Q: The target is a ThiS family protein from unclassified Pelagibacteraceae.

Target sequence: MKVTIKYFSWIRVKIQKSHEIFEFSDDLTFSKLKNELIHHNSFFDEIFKDSSIKFFLNLKEITNEDISLNDGDEIALLPPVTGG

Starting minibinder: DSVIDRIIDEFVREAEKIIAKYAEKAKGVKSDLDRIKLFLQGLSDIDDVVMEKWGEIKEYERRKGIHEPEKLREFFALLTESDDAIYRVLFNQ

A model of the two together, with the target as the first chain:
């Protein structure tokens, strides 16, 4: 299963990539994906602890950590935006 | 100093062009899903310029043996302002 992580704003600058494609042998939820990403790069621990950062799965905000992911899914990591 | 300021000014000028581009695109958008799609595209366009200009600043710092943390903080503040402007032209039309 392939999942694309898209980086925006200061996250993109810190990681120095616009996106990464990760491959997993097993099905996973967003919660499990988060653990896999932290293992890959500990900077993800900082991202996931920051309550101001929003996560979008295929253009829809993630509100359920146990949402199942599918091959080709795209997850956007968005730092805070105006509106608050 | 003046070189980093020029690079930051170039970022601001390019960001203004991108913001204007998405202000125009916003006129034809009818659905919230399409607004979110354009928003992410606009952030990506801003970020392409950010990555280029950040690289130029870091290379200049390395070449001159200098460190300008306040200029880098200013640059990140301008990045945030540019992202906010993309949001506003798409959602507060």
């Amino acid at each position: 299963m392939k999942v694309t992580i898209k980086y925006f704003s200061w996250i993109r600058v810190k990681i120095q990539k616009s996106h990464e494609i990760f491959e997993f042998s097993d099905d996973l939820t967003f919660s499990k994906l988060k653990n896999e990403l932290i293992h890959h790069n500990s900077f993800f621990d900082e991202i996931f602890k920051d309550s101001s950062i929003k996560f979008f799965l295929n253009l829809k905000e993630i509100t359920n950590e146990d949402i199942s992911l599918n091959d080709g899914d795209e997850i956007a990591l968005l730092p805070p935006v105006t509106g608050g | 100093d003046s070189v980093i300021d020029r690079i930051i000014d170039e970022f601001v000028r390019e960001a203004e062009k991108i913001i204007a581009k998405y202000a125009e695109k916003a006129k034809g958008v009818k659905s919230d899903l399409d607004r979110i799609k354009l928003f992410l595209q606009g952030l990506s366009d801003i970020d392409d310029v950010v990555m280029e200009k950040w690289g130029e600043i870091k290379e200049y710092e390395r070449r001159k043996g200098i460190h300008e943390p306040e200029k880098l903080r200013e640059f990140f503040a301008l990045l945030t302002e540019s992202d906010d402007a993309i949001y506003r032209v798409l959602f507060n039309q």

A: Every structure and every effect on binding described here is a computed prediction, not a measurement.

Q: The first trial is T80G, in the binder's third helix. What happens?

A: Predicted affinity is about the same, so the starting sequence remains the working design. Neither threonine nor glycine keeps a steady contact with the target, which may be why removing the side chain matters so little.

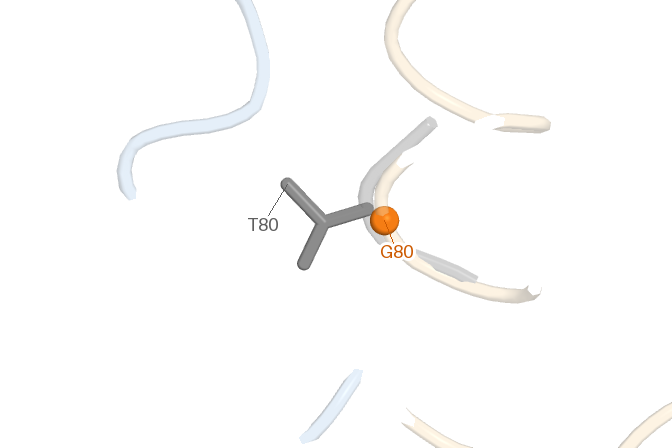
T80G, with the old residue in gray and the new in orange; target residues, blue in close-ups, are too distant to appear here. The close-ups each come from a single predicted structure, whose polar contacts are dashed; a bond that most other predictions lack is treated as absent in the text.

Q: What about L43F, in the second helix?

A: Predicted affinity is lower, and leucine stays. It nestles against the target's F8 and L78, whereas the phenylalanine variant cannot be placed reliably on the target. Both side chains are hydrophobic, so the ring's size or shape is the likely problem.

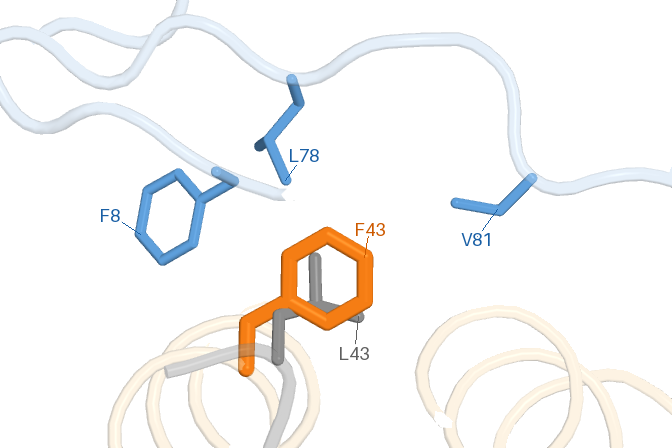
L43F beside target residues F8, L78 and V81.

Q: And D47H, one turn along that helix?

A: This lowers predicted affinity and is dropped. The aspartate touches the target's F8 and R12, hydrogen-bonds to the backbone of S9 and forms a salt bridge with R12. Histidine leaves the binding arrangement uncertain. Being bulkier and lacking the negative charge, it probably cannot reproduce those polar interactions.

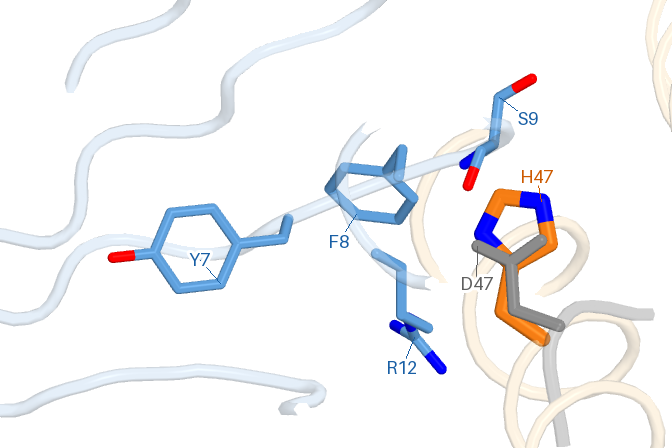
D47H with the target's Y7, F8, S9 and R12.

Q: How does M51N, also in the second helix, fare?

A: Predicted affinity falls, so methionine is retained. Its long, flexible side chain lies across the target's R12, V13 and Q16. No convincing complex emerges with asparagine, which may be too short and polar to cover that surface.

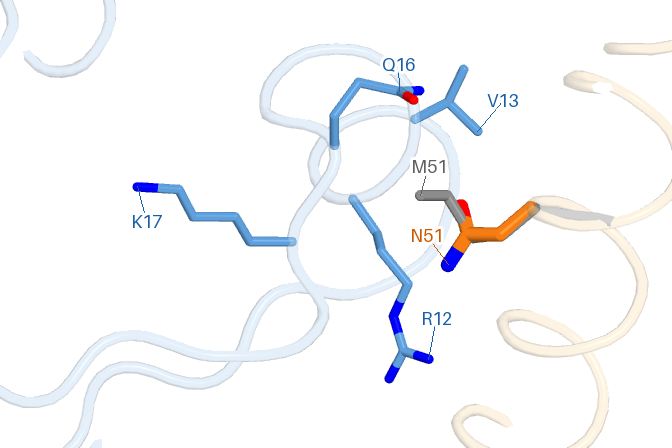
M51N overlaid on the earlier design's pose, near target R12, V13, Q16 and K17.

Q: What does D84A do in the third helix?

A: It gives higher predicted affinity and enters the working design. The aspartate rests against the target's V81 and T82 and hydrogen-bonds to the T82 backbone, while alanine only grazes V81 and G83. Binder L40 also loses contact with target L59. These losses do not explain the gain, though the cost of partly burying a charge might outweigh the hydrogen bond.

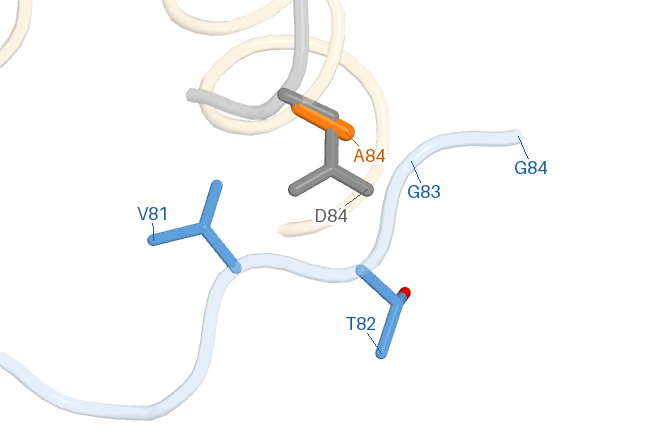
D84A alongside target V81, T82, G83 and G84.

Q: Back in the second helix, what comes of F39V?

A: The variant has lower predicted affinity and is set aside. Phenylalanine meets the target's V81, and with valine the binder has no dependable placement. A short, branched side chain presumably cannot fill the space the ring occupies.

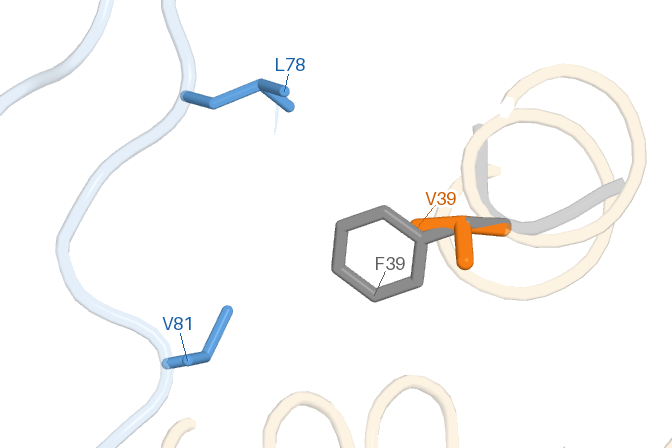
F39V next to the target's L78 and V81.

Q: The next trial combines K37R/T80G, in the second and third helices. What is the result?

A: Predicted affinity is higher, and both substitutions carry forward. Arginine leans on target L59 as lysine does, and binder position 80 has no steady contact before or after, so the contacts offer no explanation. T80G alone makes little difference in the starting design, which hints at K37R, but that substitution is not tested separately.

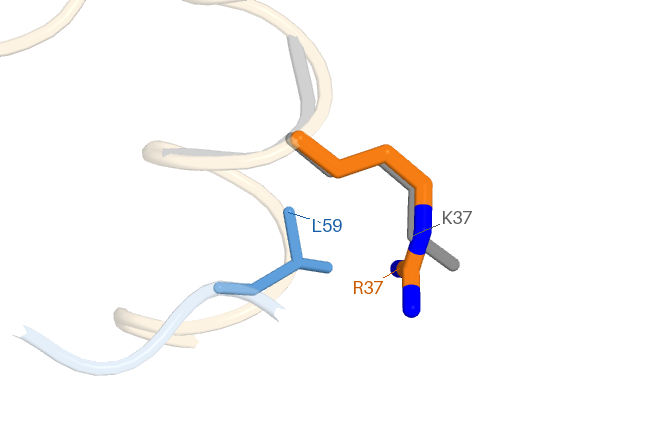
K37R beside target L59.

Q: What about W54L, in the second helix?

A: Predicted affinity rises, and leucine joins the working design. Tryptophan sits against the target's V13, which leucine only brushes. Elsewhere, binder D47 loses its salt bridge to target R12, and binder F76 loses contact with target W10. The contacts do not account for the improvement, but a large aromatic appears unnecessary here.

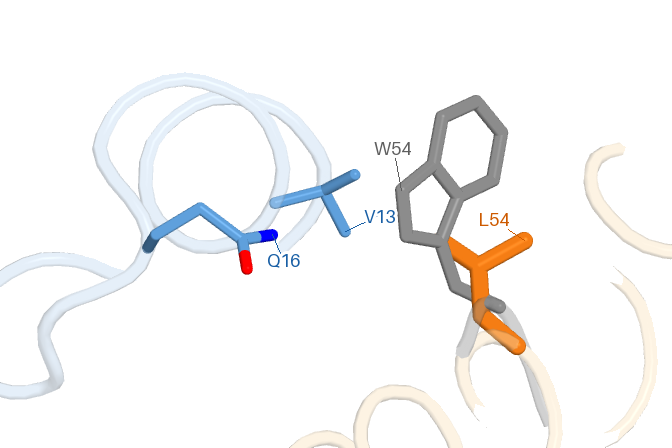
W54L with target residues V13 and Q16.

Q: And L33H, near the other end of that helix?

A: Predicted affinity is essentially unchanged, so leucine stays. Both side chains contact the target's L59, suggesting that this spot can accommodate a more polar residue.

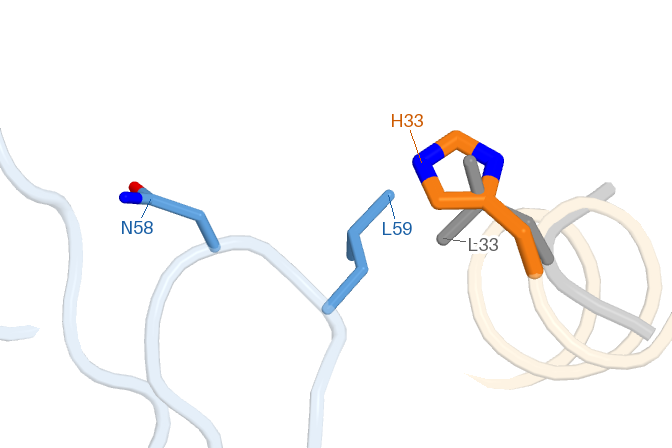
L33H near the target's N58 and L59.

Q: In the third helix, how does Y87W compare with the working design?

A: The two have similar predicted affinity, and tyrosine is kept. Tryptophan meets target V81 just as tyrosine does, with no apparent benefit from the larger ring system.

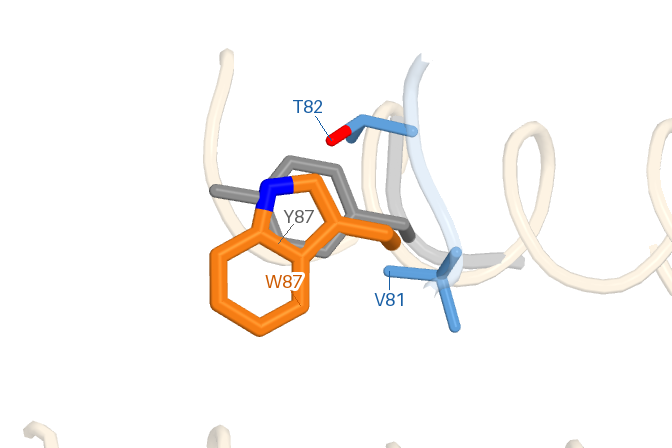
Y87W beside target V81 and T82.

Q: What about Y87M?

A: Predicted affinity again holds level, and the substitution is not adopted. Methionine preserves the contact with target V81, so that interaction does not seem to require an aromatic ring.

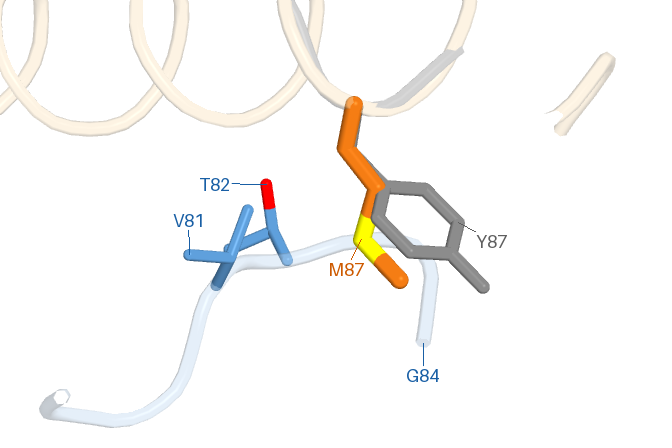
Y87M with the target's V81, T82 and G84.

Q: And Y87H?

A: There is no appreciable change in predicted affinity, leaving tyrosine in place. Histidine also reaches target V81. Taken together, these variants suggest that a range of fairly large side chains can supply this contact.

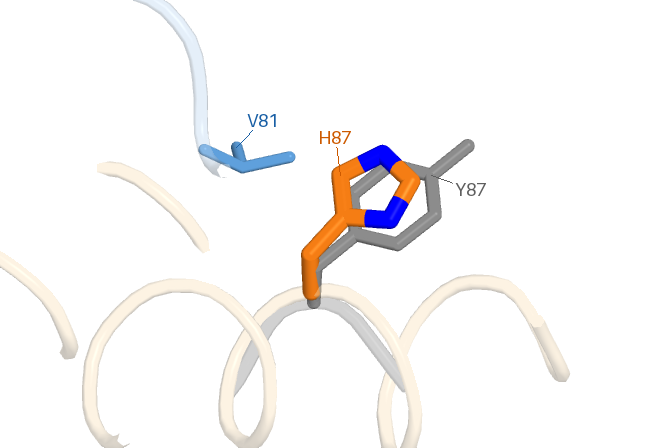
Y87H next to target V81.

Q: What happens with M51T in the second helix?

A: Predicted affinity is far lower, so methionine remains. Its contacts with the target's R12, V13 and Q16 give way to a poorly defined complex. Threonine, like asparagine, is shorter, more polar and less suited to a helix, and any of those properties could contribute.

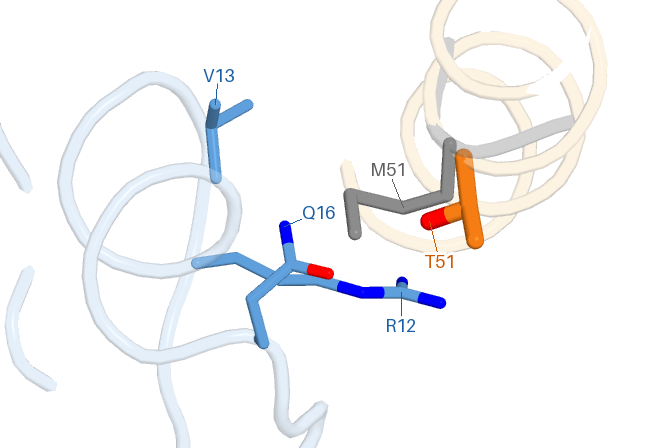
M51T overlaid on the earlier design's pose, with target R12, V13 and Q16.

Q: The working design has glycine at position 80. What does G80Y do?

A: It leaves predicted affinity about where it is, and glycine stays. At this stage glycine lightly touches target V81, while tyrosine skims S9, W10 and V81. Such glancing contacts apparently add little, even from a large side chain.

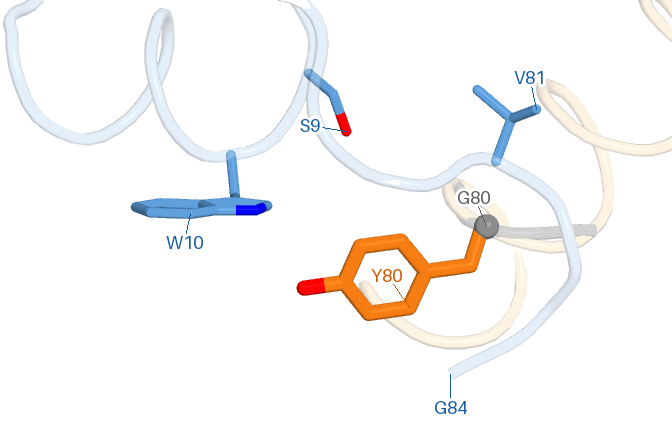
G80Y among target residues S9, W10, V81 and G84.

Q: How about D48W, in the second helix?

A: Predicted affinity drops sharply, and aspartate is retained. It forms a salt bridge with the target's R12, whereas the tryptophan variant has no trustworthy bound arrangement. With binder D47 no longer making its own salt bridge, this charge pair may be especially valuable, although tryptophan's bulk could also be responsible.

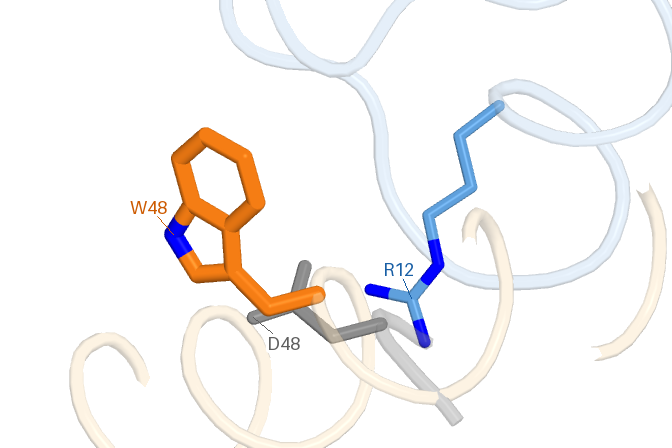
D48W beside the target's R12.

Q: What is the outcome of I36M, in the same helix?

A: Predicted affinity is higher, so the working design takes methionine. Isoleucine contacts target L59, and methionine keeps that contact while also reaching F56 on a target strand. Its longer, unbranched side chain plausibly covers more of this hydrophobic patch.

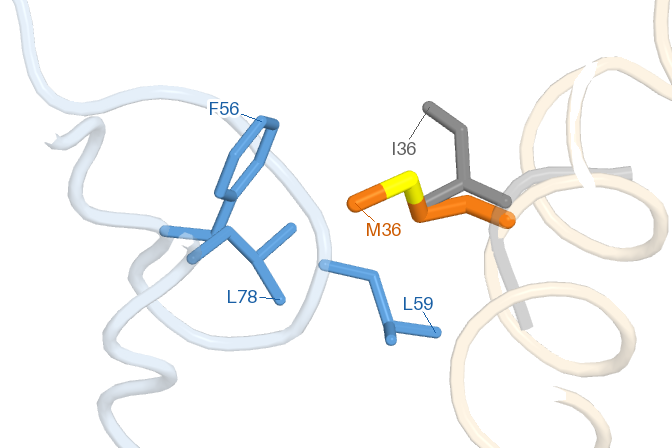
I36M with target F56, L59 and L78.

Q: And D83L, in the third helix?

A: Leucine lowers predicted affinity and is not kept. Aspartate hydrogen-bonds to the target's S9, and leucine trades that bond for a nonpolar contact with V81. The polar interaction seems to be worth more here.

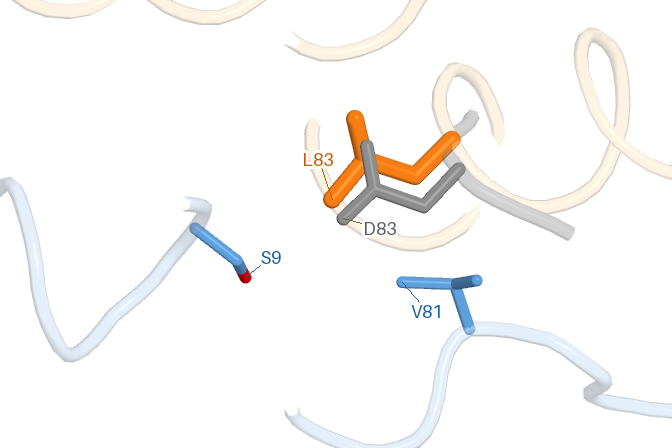
D83L near the target's S9 and V81.

Q: What does the pair R37Y/V50K do in the second helix?

A: Predicted affinity is much lower, and neither substitution carries forward. In the working design, R37 lies against target L59 and V50 just reaches target V13. With both replaced, the binder's position becomes uncertain. A rigid ring might fit poorly, or the new lysine might be unfavorable near the target's V13 and positively charged R12, but the trial cannot separate the two effects.

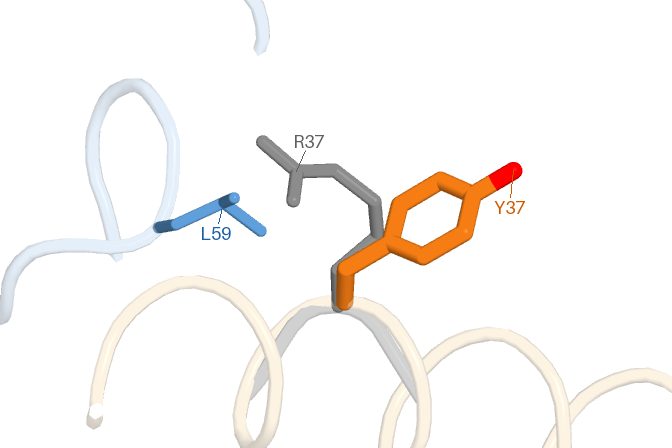
R37Y overlaid on the earlier design's pose, beside target L59.

Q: How does L33M fare in that helix?

A: Predicted affinity scarcely moves, so leucine remains. Both residues contact the target's L59 and K60. As with histidine, the result points to a tolerant position.

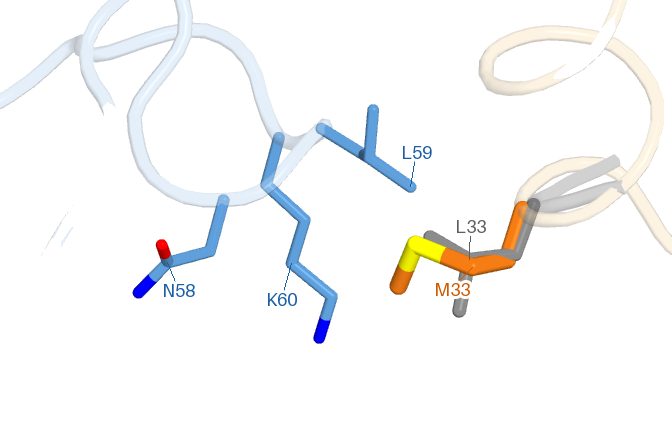
L33M with target residues N58, L59 and K60.

Q: Which design comes out best overall?

A: The one carrying I36M/K37R/W54L/T80G/D84A. Its predicted affinity is far higher than the starting design's, and its interface is modelled with confidence.

Final sequence: DSVIDRIIDEFVREAEKIIAKYAEKAKGVKSDLDRMRLFLQGLSDIDDVVMEKLGEIKEYERRKGIHEPEKLREFFALLGESDAAIYRVLFNQ

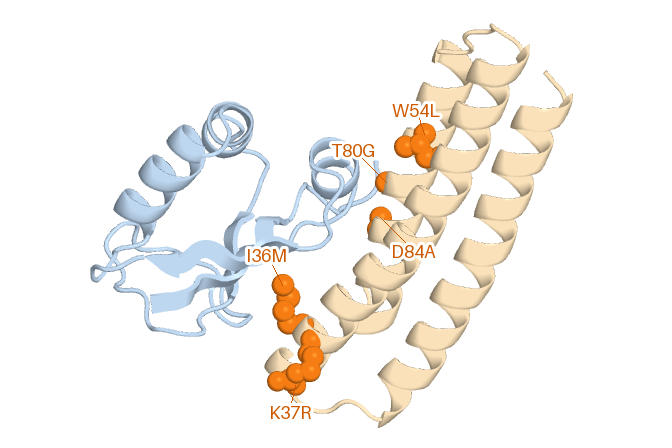
The whole final complex, with the target in pale blue, the binder in pale orange and side chains that differ from the start as orange spheres.

Q: So what does this target want from a binder?

A: The predictions favor a hydrophobic face on the binder's second helix, where M36, F39, L40 and L43 together cover the target's F8, F56, L59, L78 and V81. Shape seems to matter: methionine is preferred to isoleucine at 36, phenylalanine to valine at 39, and leucine to phenylalanine at 43. Further along, the long, nonpolar M51 spans target R12, V13 and Q16, while the third helix adds F76 against target V13 and L79 against target S9.

They also favor keeping the binder's polar anchors: D47 for the backbone of target S9, D48 for the charge of target R12, and D83 for a hydrogen bond to target S9. Alanine is preferred to aspartate at binder position 84, and leucine to tryptophan at 54, while R37 is supported only together with G80. Positions 33, 80 and 87 tolerate every residue tried.

The changes to avoid, on these predictions, are short polar side chains at 51, bulkier uncharged replacements for the anchoring aspartates, and the R37Y/V50K combination.